The target is the citrate lyase acyl carrier protein from Desulfovibrio.

Target sequence: MSARISALAGTLESNDILITISSVDGGANSVSLSSIVINQFGPAIRAVIDQCLASSGLSGVEVTAQDKGALECTIKARMETAIARYKEKM

Starting nanobody, numbered sequentially along its chain: QVQLVESGGGLVQAGGSLRLSCAASGFTGPIESSAWFRRAPGKEREFVAAISWSSGSTFYTDSVKGRFTISRDHAKNTVSLQMNSLRPEDTAVYYCATEERYEIDDYWGQGTRVTVSA

Every structure here, like every gain or loss in binding, is computed rather than measured.

Q: Would the F59Y mutant be predicted to bind less well than the starting nanobody?

A: No, better binding is predicted. In the binder's CDR2 loop, tyrosine keeps phenylalanine's packing against target L12, S34 and Q66, and its hydroxyl adds a hydrogen bond to S34, a plausible source of the gain. This mutant becomes the baseline, the best design so far.

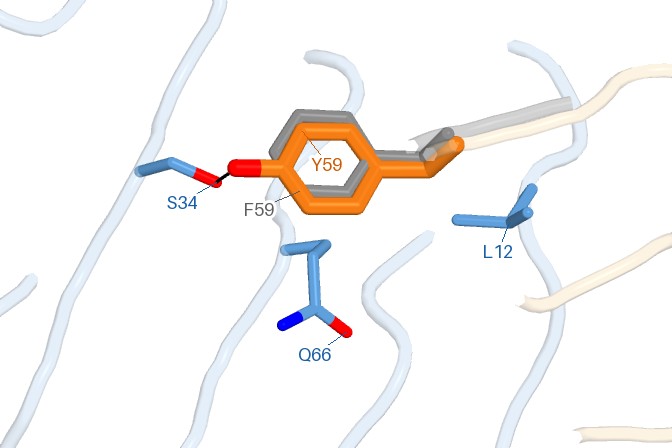
F59Y beside target L12, S34 and Q66, with the old side chain gray, the new one orange and target residues blue. Throughout, dashed lines are the polar contacts of just the one model drawn; some don't hold up in repeat predictions, and the text doesn't count them.

Q: Is S52V+T98F expected to enhance or reduce affinity?

A: It is expected to reduce it greatly. Binder S52 hydrogen-bonds to the backbone of target L12, while T98 in CDR3 only grazes target L8. Valine lacks the hydroxyl and phenylalanine adds bulk, but the mutant yields no reliable complex, and neither swap can be blamed alone.

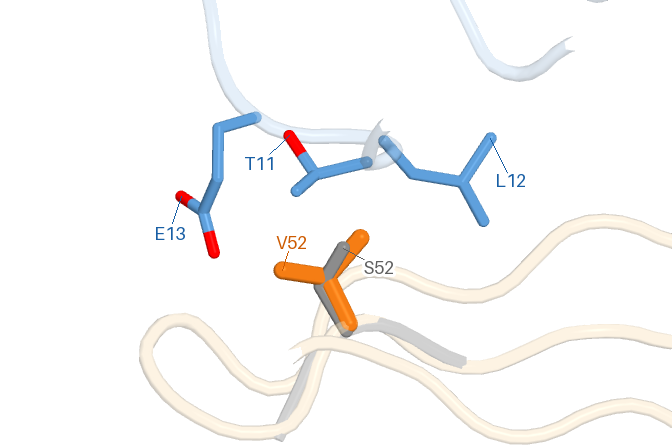
S52V overlaid on the baseline pose, near target T11, L12 and E13.

Q: Does S57D leave predicted binding better or worse than the baseline's?

A: Worse. Both side chains at this CDR2 position merely brush target L12, but binder S52 loses its hydrogen bond to that residue's backbone. The new charge may unsettle the loop.

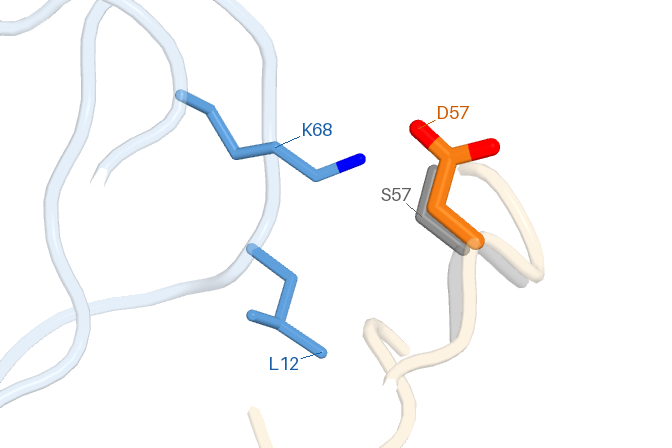
S57D with target L12 and K68.

Q: Would weaker binding be expected from Y59I?

A: Yes, much weaker binding is expected. Binder Y59 rests against target L12, S34 and Q66 and hydrogen-bonds to S34, whereas the mutant cannot be placed with confidence. A shorter, branched side chain probably cannot cover this patch as a flat ring does.

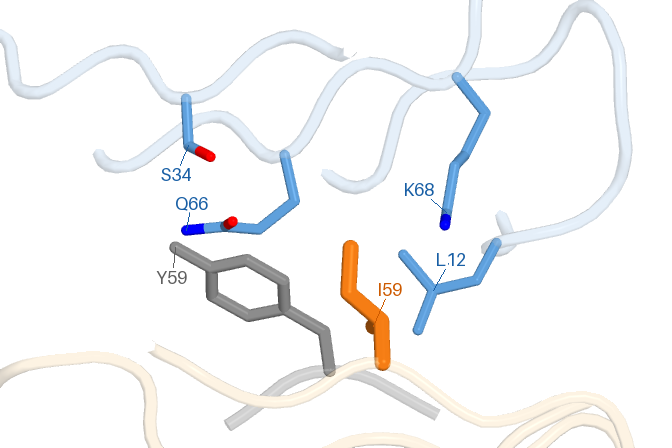
Y59I among target L12, S34, Q66 and K68.

Q: Should S55H be expected to raise or lower affinity?

A: It is expected to lower it. In CDR2, S55 hydrogen-bonds to target E13 through both backbone and side chain. A small hydroxyl suits a carboxylate partner, and histidine may be too large for that geometry, though the mutant's contacts are uncertain.

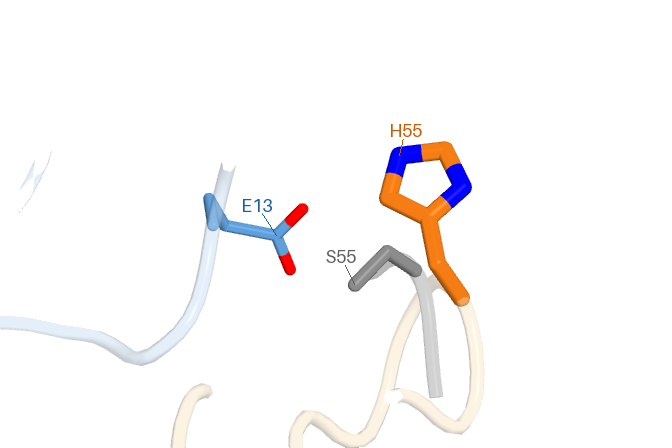
S55H next to target E13.

Q: Is the nanobody predicted to bind better or worse with S33T+D105A?

A: Better. In CDR1, T33 keeps serine's hydrogen bond to the backbone of target G10 and, with its extra methyl, reaches target L18. In CDR3, A105 lightly touches target R85 and removes a negative charge that sat near target E88. Added packing, reduced repulsion or both may be responsible. Both swaps join the baseline.

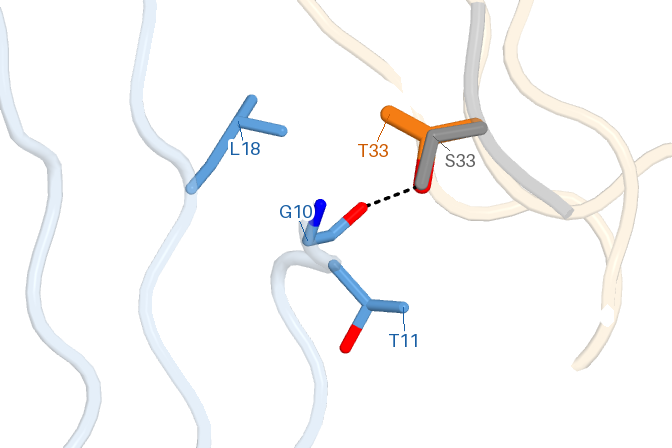
S33T with target G10, T11 and L18.

Q: Would T33Y+I51L be predicted to bind less well than this baseline?

A: Yes, far weaker binding is predicted. Binder T33 fits against target G10 and L18, while I51 hardly meets target L12. No dependable pose emerges for the mutant. Tyrosine could overfill threonine's space, but its effect cannot be separated from leucine's.

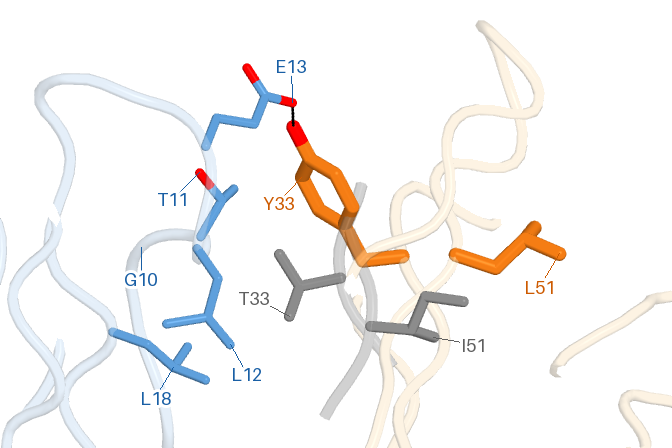
T33Y+I51L near target G10, L12 and L18.

Q: Is D106Y expected to be affinity-enhancing or affinity-reducing?

A: It is expected to be strongly reducing. In CDR3, D106 hydrogen-bonds to the backbone of target L8 and forms a salt bridge with target K89. The mutant has no trustworthy bound structure, but a large neutral ring seems unlikely to serve both roles.

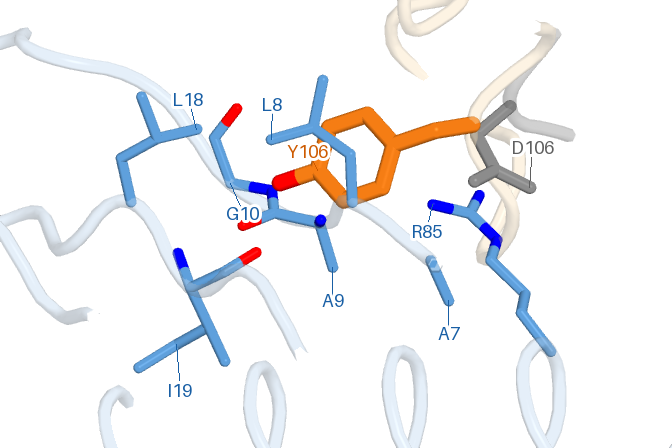
D106Y overlaid on the baseline pose, near target A7, L8 and R85.

Q: Does S52F make modelled binding better or worse?

A: Far worse. The swap removes the hydroxyl with which binder S52 holds the backbone of target L12, and the resulting pose is uncertain. Phenylalanine probably also crowds a spot where the chains approach closely.

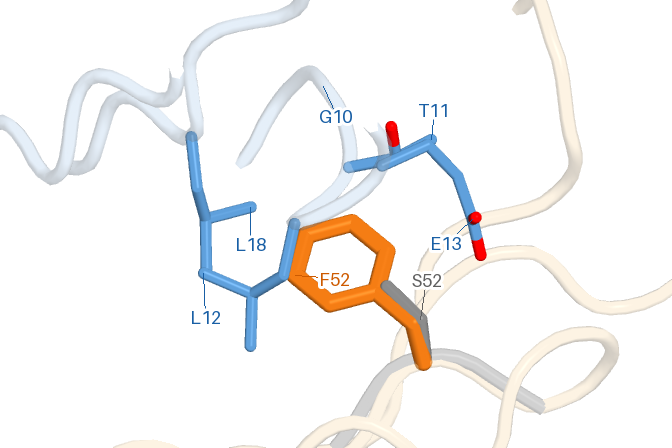
S52F overlaid on the baseline pose, beside target T11, L12 and E13.

Q: Would one anticipate a loss of computed affinity with D106V?

A: Yes, a large loss is predicted. Valine is close to aspartate in size, yet its side chain can neither bond to the target's L8 backbone nor pair with K89. No convincing complex results, which suggests that binder position 106 needs the polar chemistry as well as the fit.

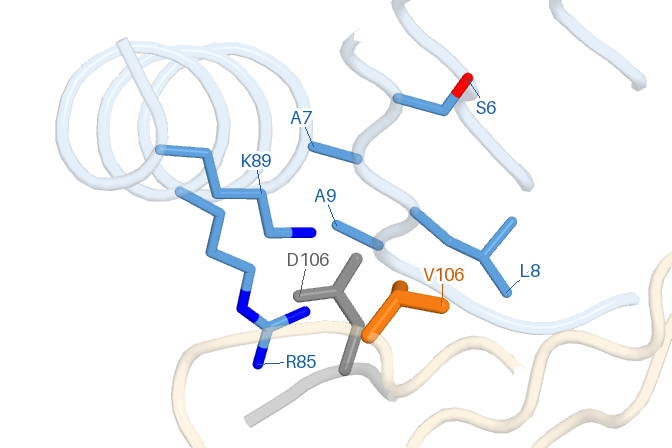
D106V overlaid on the baseline pose, near target L8, R85 and K89.

Q: Is T33K+E99D expected to strengthen or weaken binding?

A: It is expected to weaken it sharply. Binder T33 and E99 both hydrogen-bond to the backbone of target G10, and E99 forms a salt bridge with target R85. Lysine may be too long and aspartate too short, but the mutant's placement is unresolved and either swap could dominate.

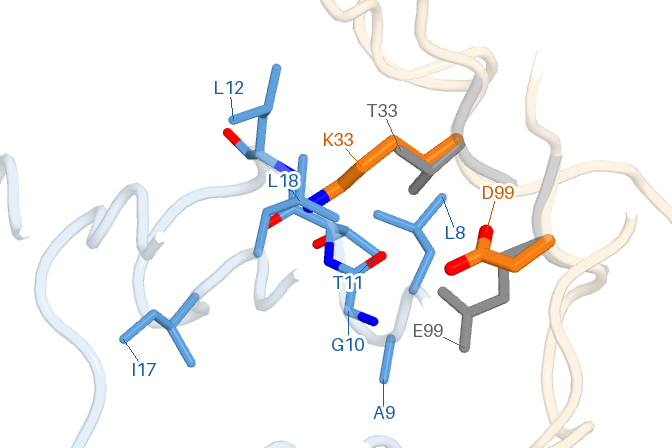
T33K+E99D overlaid on the baseline pose, near target A9, G10 and L18.

Q: With S52L, is predicted binding better or worse than the baseline's?

A: Much worse. Leucine cannot replace serine's hydrogen bond to the backbone of target L12, and no firm pose is found. Since it is more flexible than phenylalanine, ring stiffness alone seems not to be the obstacle.

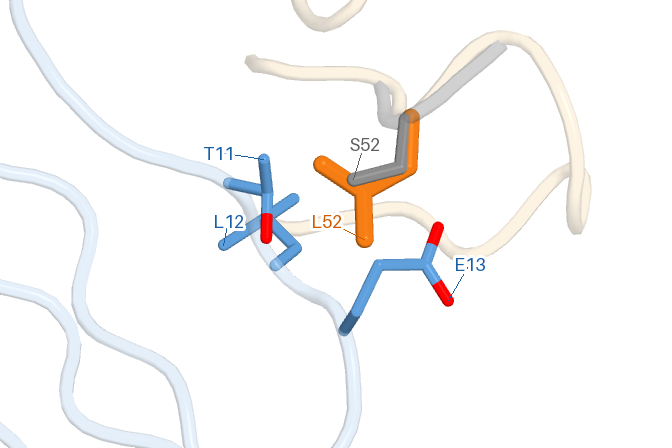
S52L overlaid on the baseline pose, with target T11, L12 and E13.

Q: Would the I51W mutant be expected to bind less tightly?

A: Yes, considerably weaker binding is expected. Tryptophan, like isoleucine, scarcely contacts target L12, but neighboring binder S52 loses its bond to the L12 backbone. The damage is probably indirect, with the bulky ring distorting CDR2.

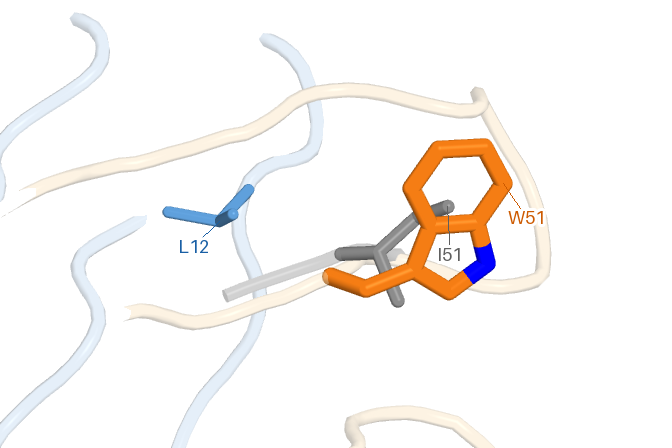
I51W beside target L12.

Q: Is S52H expected to enhance or reduce affinity?

A: A large reduction is expected. Histidine gives up the bond to the target's L12 backbone, instead lying against T11 and E13 and hydrogen-bonding to E13. Binder F37 and F47 gain packing, but T33 leaves target L18, and binder E44 loses its bond to the backbone of target D25. The interface appears to shift, and the new contacts seem not to repay the cost.

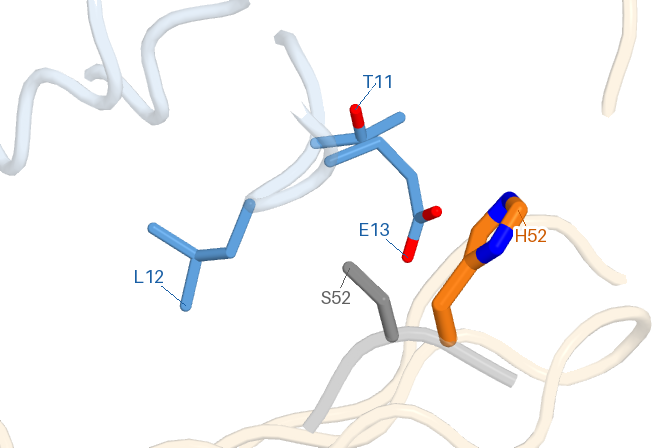
S52H with target T11, L12 and E13.

Q: Does Y59F leave the nanobody binding better or worse in the prediction?

A: Better. In the current baseline, Y59 no longer hydrogen-bonds to target S34, so its hydroxyl may now be dispensable. Phenylalanine keeps the ring's packing and also meets target K68. Binder S57 gains hydrogen bonds to K68 and the target's L12 backbone, and binder W108 settles against target T20. The preferred ring apparently depends on the rest of the sequence. F59 returns to the baseline, alongside T33 and A105.

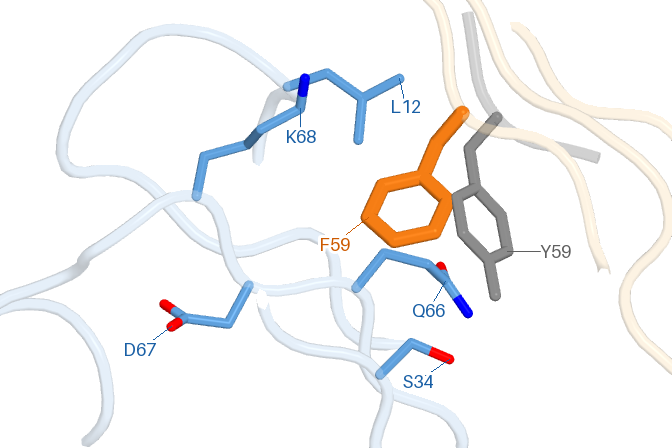
Y59F among target L12, S34, Q66 and K68.

Q: Would A97W be predicted to bind less well than this baseline?

A: Yes, much poorer binding is predicted. Binder A97, at the base of CDR3, only skims target L8. The mutant gives no credible pose, perhaps because tryptophan has no room: light contact need not mean an empty pocket.

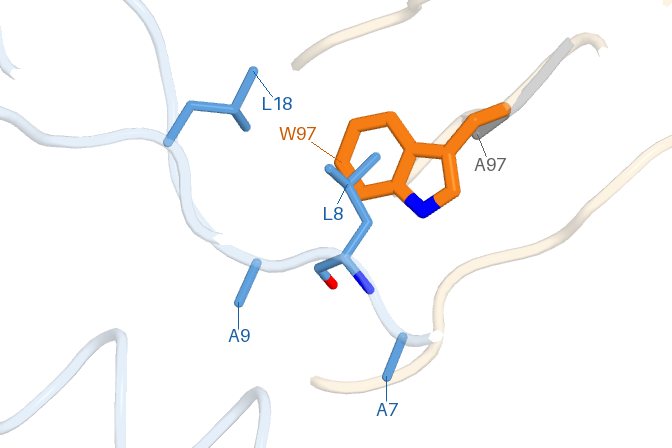
A97W overlaid on the baseline pose, near target A7, L8, A9 and L18.

Q: Should D106K be expected to raise or lower affinity?

A: It is expected to lower it steeply. Aspartate bonds to the target's L8 backbone and pairs with K89, whereas lysine would bring a like charge toward K89. The mutant's contacts cannot be established, and since the neutral swaps also fare badly, losing the carboxylate may be explanation enough.

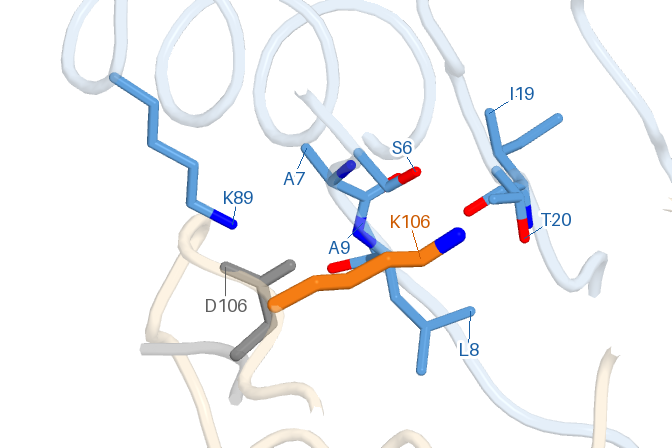
D106K overlaid on the baseline pose, near target A7, L8 and K89.

Q: Is computed binding better or worse after E32D+S57Y?

A: Far worse. Binder D32, like E32, touches target T11 and sits near the like charge of E13. Y57 leans on target K68 but forfeits serine's hydrogen bonds to K68 and L12. Binder T33, S52 and S55 also lose their bonds to target G10, L12 and E13, respectively. Tyrosine may displace the loops, though neither swap is tested alone.

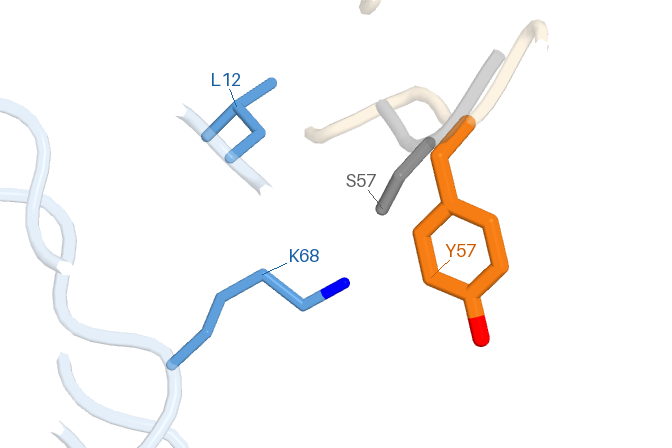
S57Y beside target L12 and K68.

Q: Would weaker binding be expected from E103G?

A: No, stronger binding is expected. This CDR3 position hydrogen-bonds to target R85 through its backbone, which glycine preserves, and binder I104 gains a backbone bond to R85 too. Glycine's flexibility may help the loop settle around the arginine. The swap is kept.

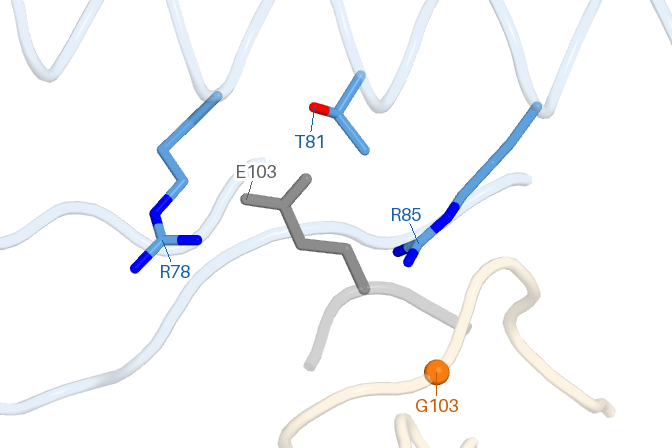
E103G with target R78, T81 and R85.

The highest-ranked design carries S33T+E103G+D105A. It is predicted to bind far better than the starting nanobody, and its interface is modelled with confidence.

Its sequence: QVQLVESGGGLVQAGGSLRLSCAASGFTGPIETSAWFRRAPGKEREFVAAISWSSGSTFYTDSVKGRFTISRDHAKNTVSLQMNSLRPEDTAVYYCATEERYGIADYWGQGTRVTVSA

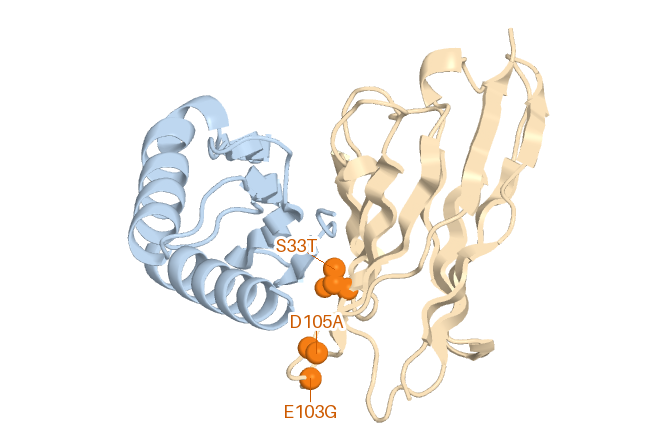
The whole final complex, with the target pale blue, the binder pale orange and the side chains that differ from the start as orange spheres.

Against this target, the predictions favor a binder that hydrogen-bonds to the exposed backbone from target L8 to L12. Binder D106 holds L8, T33 and E99 hold G10, and S52 and S57 hold L12, while S54 and S55 engage the side chain of target E13. Small hydroxyl side chains are preferred at binder positions 33, 52, 55 and 57, and the acids at 99 and 106 match target R85 and K89.

Binder position 59 does best with an aromatic ring over target L12, S34 and Q66, with phenylalanine preferred once T33 and A105 are present. In CDR3, glycine is favored at 103, and a small neutral residue may help at 105, near target E88. The predictions argue against replacing S52 or D106, enlarging the CDR2 serines at 55 and 57, or putting tryptophan at the lightly contacting positions 51 and 97.